Client: The target is a HEPN domain-containing protein: MASKELNAAQHAQTAQDFLTASDREFAAGDHLQGSEKLYGAATQAIIALCQQRGWRYKSHRAMQQAVTALAREYDDPFIVSGYDSAQRFHENFFHDNLEDYEIEASRPAVHQFVARLLDILDGGQSGG

The starting antibody Fv is: VH: EVQLVQSGAEVKKPGSSVKVSCKASGGTFRDYLISWVRQAPGQGLEWMGGIIPKRGTTNYAQKFQGRVTITADESTSTAYMELSSLRSEDTAVYYCARRPLFLYIEDIPSVSWGQGTLVTVSS VL: NFMLTQPHSVSESPGKTVTISCTRSSGILIRLGLYWYQQRPGSAPTTVIYRGSYRPSGVPDRFSGSIDSSSNSASLTISGLKTEDEADYYCQSVGLYTPLGVFGGGTKLTVL

Predicted structure:
């Protein structure tokens, strides 16, 4: 049986590609596509970590539980609040409910959330 | 533009310590990461450790754990690297580098390097 | 713990193209934390590529960077080689929000 699912490394690359695509969409004035790419980056980073950890990831509840578990493991409540910011961009894709100043104030939080999860996935520093 | 200015060359005896300073001229360390990197004669670049002053976070390469201490003083925009129990193989040029913390992909991170500080350890 | 492996040296004629590889031994190579530096003798390093493929202001567009996730490697490509490109080149993998960093062993580029 051939698996068609992406592995953790592929999900991590997709998360990075979605950050790049989000920046491009926002620069082009497509705030809805920019918002969905930003949310996609967050979910791809979560999926990569879940696959590495052997956690469930195929439902919204599973992703929320993963984010909560990571925040507890690292004693880092920003992991939860960063994910909340990503979910607001998901809502914006459907409802167009964020003003320009809200988008600009919140984009860094999602970038930082994705970066934090990628650092965790990377396993941190190994000596040179 | 920001320049990182390091303290001058030093000659040290084995078993002693050295403390190299790195001052940001016309800038700050507030939202930056400061790394210390050394290069022995004829050798490549070797990461020693770094600090994120805003978070109070330090990390050291395992090779230097226990001998290196990295600090920063935000009020003077100066970072310090102290290496203790010096040996002849610690003879190297020591660099500091300043990298902005990650924000946007579109932000252009400026990586500034100090001019280097030669530390010679000889008996 | 991981290593970044670079070839010790590469050479090529002026006007030609060279590619310098940087292979990560274990774990996932994170493009956004990947940097390339140029160092001439007696000088501090300077950044020629950041976040895997971006160029700082003042770096010519004949310098380019790429990632191949299937081989867990990065590449620095320099086209239209000039004699001033002769230098040592280092890749580095850095943490995005941690002070961590790992350097490759360095590559001496000779322009013949």
């Amino acid at each position: 049986m051939a698996s068609k699912e992406l592995n953790a490394a592929q999900h991590a690359q997709t998360a990075q590609d979605f950050l790049t695509a989000s920046d491009r969409e926002f620069a082009a004035g497509d705030h809805l596509q920019g918002s969905e790419k930003l949310y996609g980056a967050a979910t791809q980073a979560i999926i990569a970590l879940c696959q590495q950890r052997g956690w469930r990831y195929k439902s919204h509840r599973a992703m929320q539980q993963a984010v909560t578990a990571l925040a507890r493991e690292y004693d880092d409540p920003f992991i939860v609040s960063g994910y909340d910011s990503a979910q607001r961009f998901h809502e914006n894709f459907f409802h167009d409910n964020l003003e320009d100043y809200e988008i600009e104030a919140s984009r860094p939080a999602v970038h930082q959330f994705v970066a934090r999860l990628l650092d965790i996935l990377d396993g941190g520093q190994s000596g040179g | 533009e920001v320049q990182l200015v390091q303290s001058g060359a030093e000659v040290k005896k084995p078993g002693s310590s050295v403390k190299v300073s790195c001052k940001a001229s016309g800038g700050t360390f507030r939202d930056y990461l400061i790394s210390w990197v050394r290069q022995a004669p004829g050798q490549g670049l070797e990461w020693m450790g770094g600090i994120i002053p805003k978070r109070g976070t330090t990390n050291y390469a395992q090779k230097f754990q226990g001998r290196v201490t990295i600090t920063a003083d935000e009020s003077t925009s100066t970072a310090y690297m102290e290496l203790s129990s010096l040996r002849s193989e610690d003879t190297a040029v020591y660099y500091c580098a300043r990298r902005p913390l990650f924000l946007y992909i579109e932000d252009i991170p400026s990586v500034s390097w100090g001019q280097g500080t030669l530390v010679t350890v000889s008996s | 713990n991981f290593m970044l492996t670079q070839p010790h040296s590469v050479s090529e004629s002026p006007g030609k193209t060279v590619t310098i590889s940087c292979t990560r031994s274990s774990g996932i190579l994170i493009r956004l934390g990947l940097y390339w530096y140029q160092q001439r003798p007696g000088s501090a390093p300077t950044t020629v590529i950041y976040r895997g493929s971006y160029r700082p202001s003042g770096v010519p567009d004949r310098f380019s960077g790429s990632i191949d996730s299937s081989s867990n490697s990065a590449s620095l490509t320099i086209s239209g080689l000039k004699t001033e490109d002769e230098a040592d080149y280092y890749c580095q993998s850095v943490g995005l929000y941690t002070p961590l960093g790992v350097f490759g062993g360095g590559t001496k580029l000779t322009v013949l």

Consultant: All structures and binding effects here are computed predictions, not measurements.

Client: Numbering each chain sequentially, is the interaction with the target likely to be reinforced by light-chain Ile30His?

Consultant: No, likely greatly undermined. In CDR-L1, Ile30 rests against the target's Leu118 and Asp122. The histidine design cannot be placed reliably, so I can only infer that a polar ring is a poor substitute for an aliphatic side chain beside that leucine.

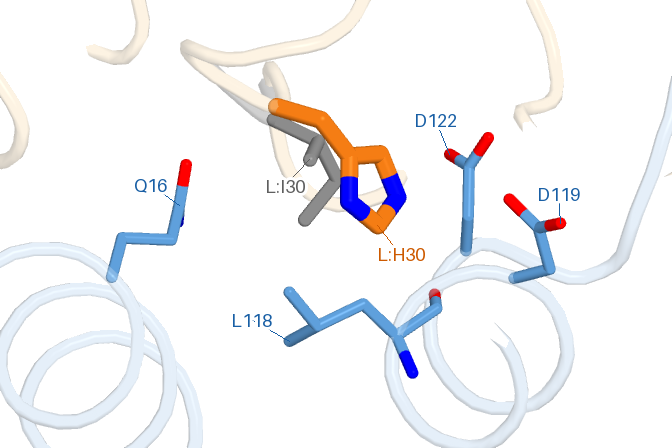
Light-chain Ile30His overlaid on the starting pose, with the old side chain gray, the new one orange, and target Gln16, Leu118, Asp119 and Asp122 blue. The close-ups each come from a single predicted structure, whose polar contacts are dashed; the text follows the consensus of the predictions, so the two can differ.

Client: Is binding diminished in the light-chain Arg31Ile variant?

Consultant: Yes, predicted binding is sharply diminished. Arg31, also in CDR-L1, forms a salt bridge with target Asp17 and hydrogen-bonds to Gln16. No dependable arrangement emerges with isoleucine, whose side chain offers neither charge nor hydrogen bonds and probably leaves Asp17 without a partner.

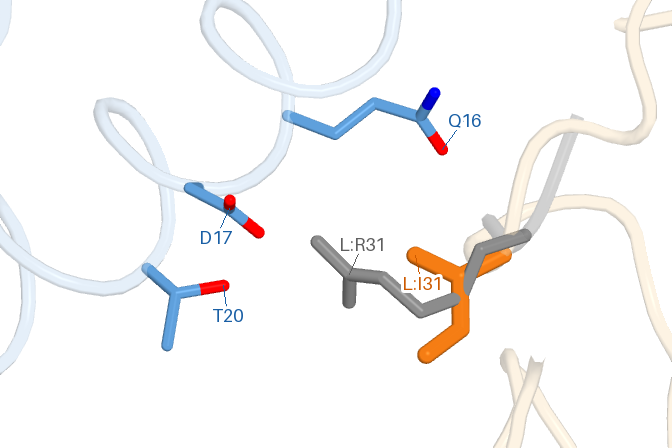
Light-chain Arg31Ile overlaid on the starting pose, with target Gln16, Asp17 and Thr20.

Client: Could you give me your best estimate of whether light-chain Leu96Asn strengthens, weakens or preserves binding?

Consultant: Weakens it greatly, by this estimate. Leu96 in CDR-L3 lies against target Ala115, Leu118 and Asp119, and its backbone hydrogen-bonds to Asp119. The new contacts are uncertain, but a polar amide presumably covers this largely nonpolar patch poorly.

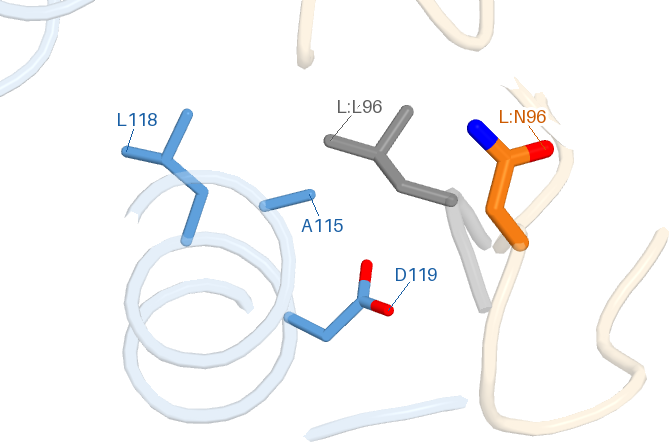
Light-chain Leu96Asn overlaid on the starting pose, with target Ala115, Leu118 and Asp119.

Client: Could you advise me whether light-chain Leu29Asn weakens or strengthens this binder's grip?

Consultant: It is predicted to weaken it severely, leaving no clear bound position. Leu29 in CDR-L1 hydrogen-bonds to target Gln13 through its backbone, which asparagine could also do, so that contact does not explain the loss. Leucine may help shape the loop.

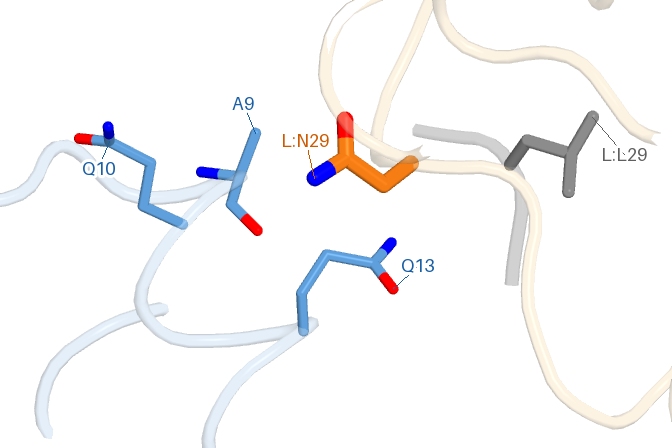
Light-chain Leu29Asn overlaid on the starting pose, with target Ala9, Gln10 and Gln13.

Client: Is the interaction likely to be reinforced by light-chain Ile30Leu?

Consultant: Yes, likely reinforced, and this design replaces the starting one as the current lead. Leucine keeps the contact with target Leu118 and exchanges Asp122 for Gln16. Moving the branch point outward may let the same hydrophobic bulk fit better between the target's helices. Heavy-chain Phe102 also gains contact with target Pro108, while light-chain Arg31, Leu96 and Leu100 lose some packing, so the benefit may not be purely local.

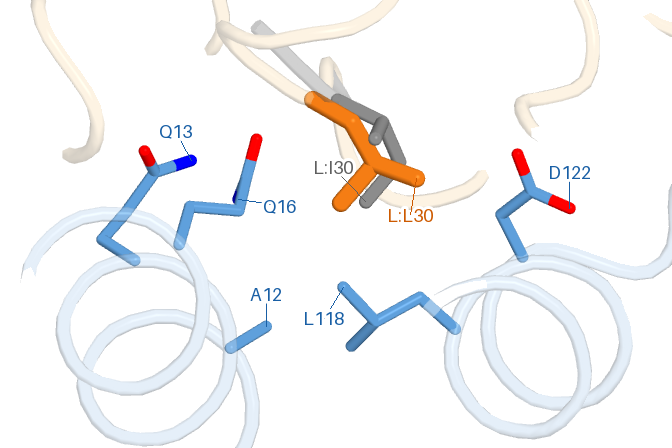
Light-chain Ile30Leu, with target Ala12, Gln13, Gln16, Leu118 and Asp122.

Client: Against that lead, is binding diminished in the light-chain Leu30Trp variant?

Consultant: Yes, it is expected to be greatly diminished. Leucine fits against target Gln16 and Leu118, whereas tryptophan yields no trustworthy complex. Its double ring is probably too bulky for this spot.

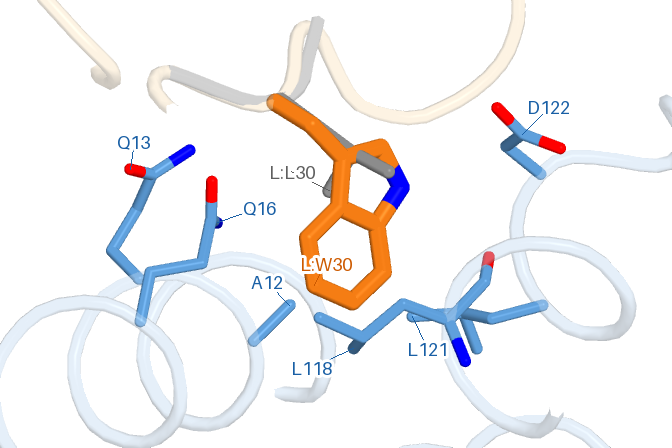
Light-chain Leu30Trp overlaid on the earlier pose, with target residues including Gln16, Leu118 and Asp122.

Client: What is your best estimate for light-chain Arg31Tyr: does it strengthen, weaken or preserve binding?

Consultant: Preserves it, by this estimate, and the current lead keeps arginine. The salt bridge to target Asp17 and a hydrogen bond to Thr20 go, but tyrosine hydrogen-bonds to Asp17, lies against Gln13 and Gln16, and retains the backbone bond to Gln16. The binder also shifts on the target. Given the isoleucine result, a polar partner for Asp17 seems to matter more than positive charge itself.

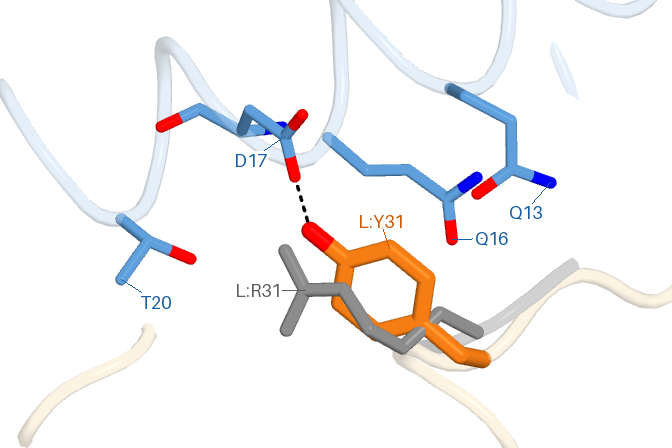
Light-chain Arg31Tyr, with target Gln13, Gln16, Asp17 and Thr20.

Client: Does light-chain Gly95Ser weaken or strengthen the grip?

Consultant: It strengthens the predicted grip greatly, and joins Leu30 in the current lead. Gly95 in CDR-L3 only grazes target Asp119, whereas serine hydrogen-bonds to it. Light-chain Tyr97 now leans on Asp119 too, although it and Leu96 lose their backbone bonds to that residue, and Leu30 loses contact with target Leu118. A small hydroxyl suits a carboxylate, and the new arrangement apparently outweighs those losses. Replacing glycine may also steady the loop.

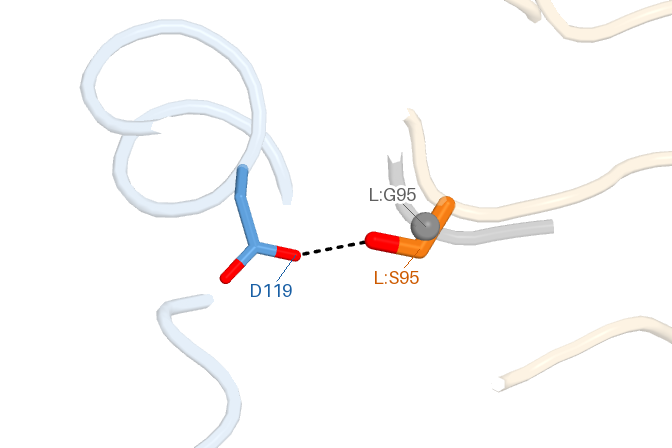
Light-chain Gly95Ser, with target Asp119.

Client: Is the interaction likely to be reinforced by light-chain Thr98His?

Consultant: No, likely undermined. Thr98 in CDR-L3 just brushes target Asp119 and Gln125, and histidine adds a hydrogen bond to Asp119, so the contacts do not account for the decline. Perhaps another partner adds little where light-chain Ser95 already engages that aspartate, while the larger ring is harder to accommodate.

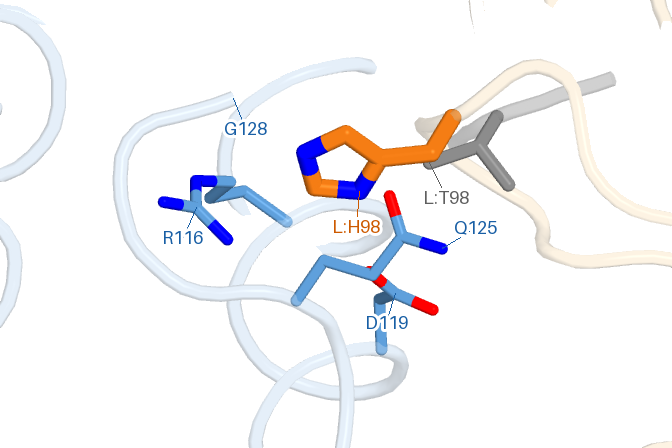
Light-chain Thr98His, with target Arg116, Asp119, Gln125 and Gly128.

Client: Is binding diminished in the light-chain Tyr97Glu variant?

Consultant: Yes, computed binding falls steeply. Tyr97 in CDR-L3 spreads across target Ala115, Arg116 and Asp119, while the glutamate design has no reliable placement. Losing the ring probably costs packing, and a negative charge near Asp119 may add repulsion despite the nearby arginine.

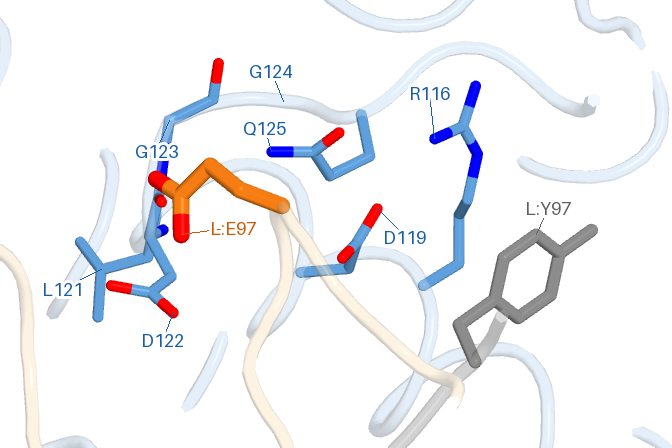
Light-chain Tyr97Glu overlaid on the earlier pose, with target residues including Arg116, Asp119 and Asp122.

Client: With Ser95 in place, would you estimate that light-chain Leu30Trp strengthens, weakens or preserves binding?

Consultant: Weakens it greatly again, by this estimate. Leucine here touches only target Gln16. Tryptophan reaches Ala12, Gln16, Leu118, Leu121 and Asp122, and hydrogen-bonds to the last. However, light-chain Ile28 loses contact with target Leu121, and light-chain Leu29 loses its backbone bond to target Gln13. The ring seems to gain its contacts by displacing its neighbors, so touching more of the target need not mean fitting better.

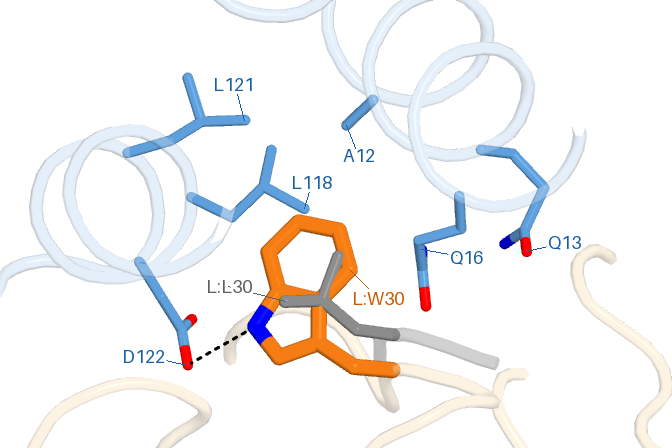
Light-chain Leu30Trp, with target Ala12, Gln13, Gln16, Leu118, Leu121 and Asp122.

Client: Could you advise me whether light-chain Leu100Thr weakens or strengthens the grip?

Consultant: Neither, the predicted grip is essentially unchanged, so leucine stays. Neither residue at this CDR-L3 position holds a consistent contact with the target, which probably explains the tolerance. Heavy-chain Phe102 and Tyr104 lose contact with target Pro108 and Arg107, respectively, at no evident cost.

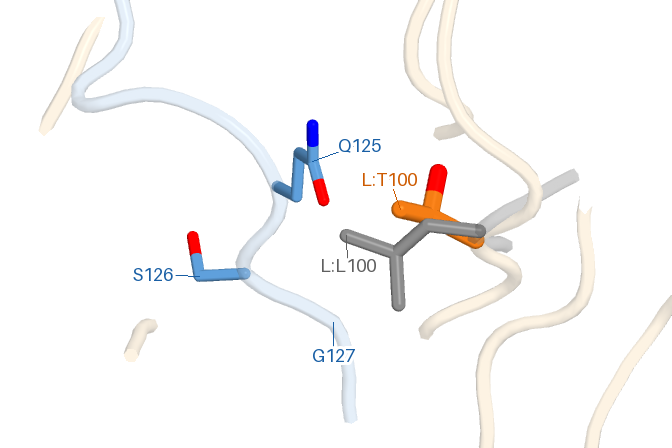
Light-chain Leu100Thr, with target Gln125, Ser126 and Gly127.

Client: Is the interaction likely to be reinforced by light-chain Tyr97Ile?

Consultant: No, likely severely undermined. Isoleucine meets the same target residues as tyrosine, Ala115, Arg116 and Asp119, so the contacts alone give no explanation. Since glutamate also fares badly, I infer that this stretch of helix prefers tyrosine's broad, flat ring, and that being hydrophobic is not enough.

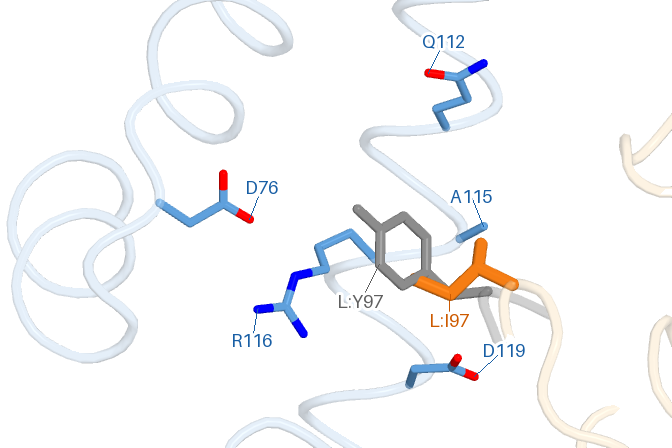
Light-chain Tyr97Ile, with target Asp76, Gln112, Ala115, Arg116 and Asp119.

Client: Is binding diminished in the heavy-chain Phe102Asn variant?

Consultant: No, it is predicted to be about the same, and the change is not carried forward. Phe102 in CDR-H3 rests on target Pro108, while asparagine makes no lasting contact. That packing comes and goes among the designs and appears to contribute little.

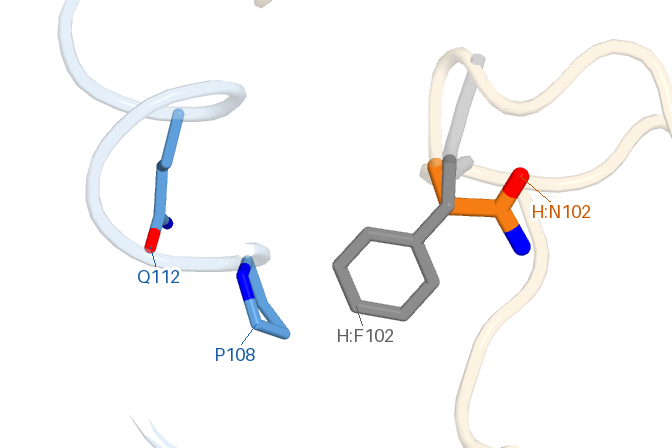
Heavy-chain Phe102Asn, with target Pro108 and Gln112.

Client: By your best estimate, does light-chain Leu32Ser strengthen, weaken or preserve binding?

Consultant: Weakens it, by this estimate. Leu32 in CDR-L1 sits against target Gln16 and bonds to it through the backbone. Serine keeps both interactions and adds a hydrogen bond to Gln16, so the loss is not obvious from these contacts. Leucine's nonpolar bulk may shield the backbone bond or support the loop in a way a hydroxyl cannot.

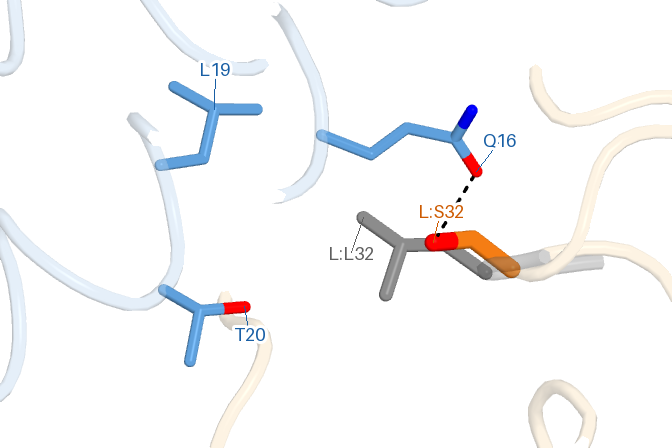
Light-chain Leu32Ser, with target Gln16, Leu19 and Thr20.

Client: Which design comes out best overall?

Consultant: Light-chain Ile30Leu/Gly95Ser, which is predicted to bind far better than the starting design and has a confidently modelled interface. Its sequence is: VH: EVQLVQSGAEVKKPGSSVKVSCKASGGTFRDYLISWVRQAPGQGLEWMGGIIPKRGTTNYAQKFQGRVTITADESTSTAYMELSSLRSEDTAVYYCARRPLFLYIEDIPSVSWGQGTLVTVSS VL: NFMLTQPHSVSESPGKTVTISCTRSSGILLRLGLYWYQQRPGSAPTTVIYRGSYRPSGVPDRFSGSIDSSSNSASLTISGLKTEDEADYYCQSVSLYTPLGVFGGGTKLTVL

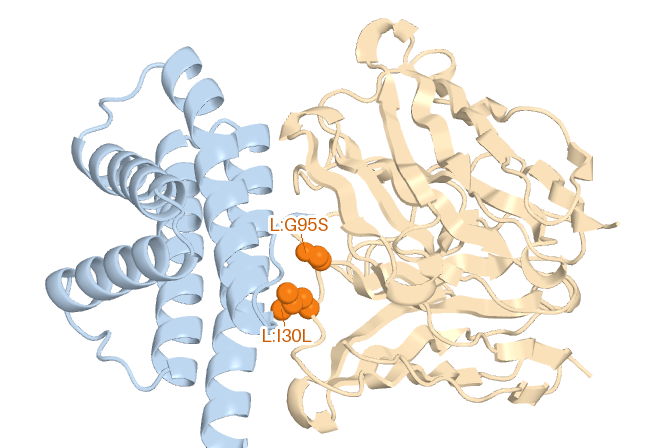
The whole final complex, with the target pale blue, the binder pale orange, and the light-chain Ile30Leu/Gly95Ser side chains as orange spheres.

Client: What does this target want from a binder?

Consultant: The predictions favor an interface carried mainly by two light-chain loops, with CDR-L1 at target Gln13, Gln16 and Asp17, and CDR-L3 at target Ala115, Arg116 and Asp119.

In CDR-L1, they favor leucine at 29, 30 and 32, and a side chain at 31 that can bond to Asp17, either arginine or tyrosine. In CDR-L3, they favor serine at 95 as a small hydrogen-bond partner for Asp119, nonpolar leucine at 96 over Ala115, and tyrosine's ring at 97. Light-chain 100 and heavy-chain 102 look more forgiving, though each has only one substitution behind that judgment.

On the light chain, the predictions argue against histidine or tryptophan at 30, small polar replacements for the leucines at 29, 32 and 96, isoleucine at 31, glutamate or isoleucine at 97, and histidine at 98. Several of those changes add hydrogen bonds and still lower predicted binding, so judge a new contact by how the whole loop fits around it.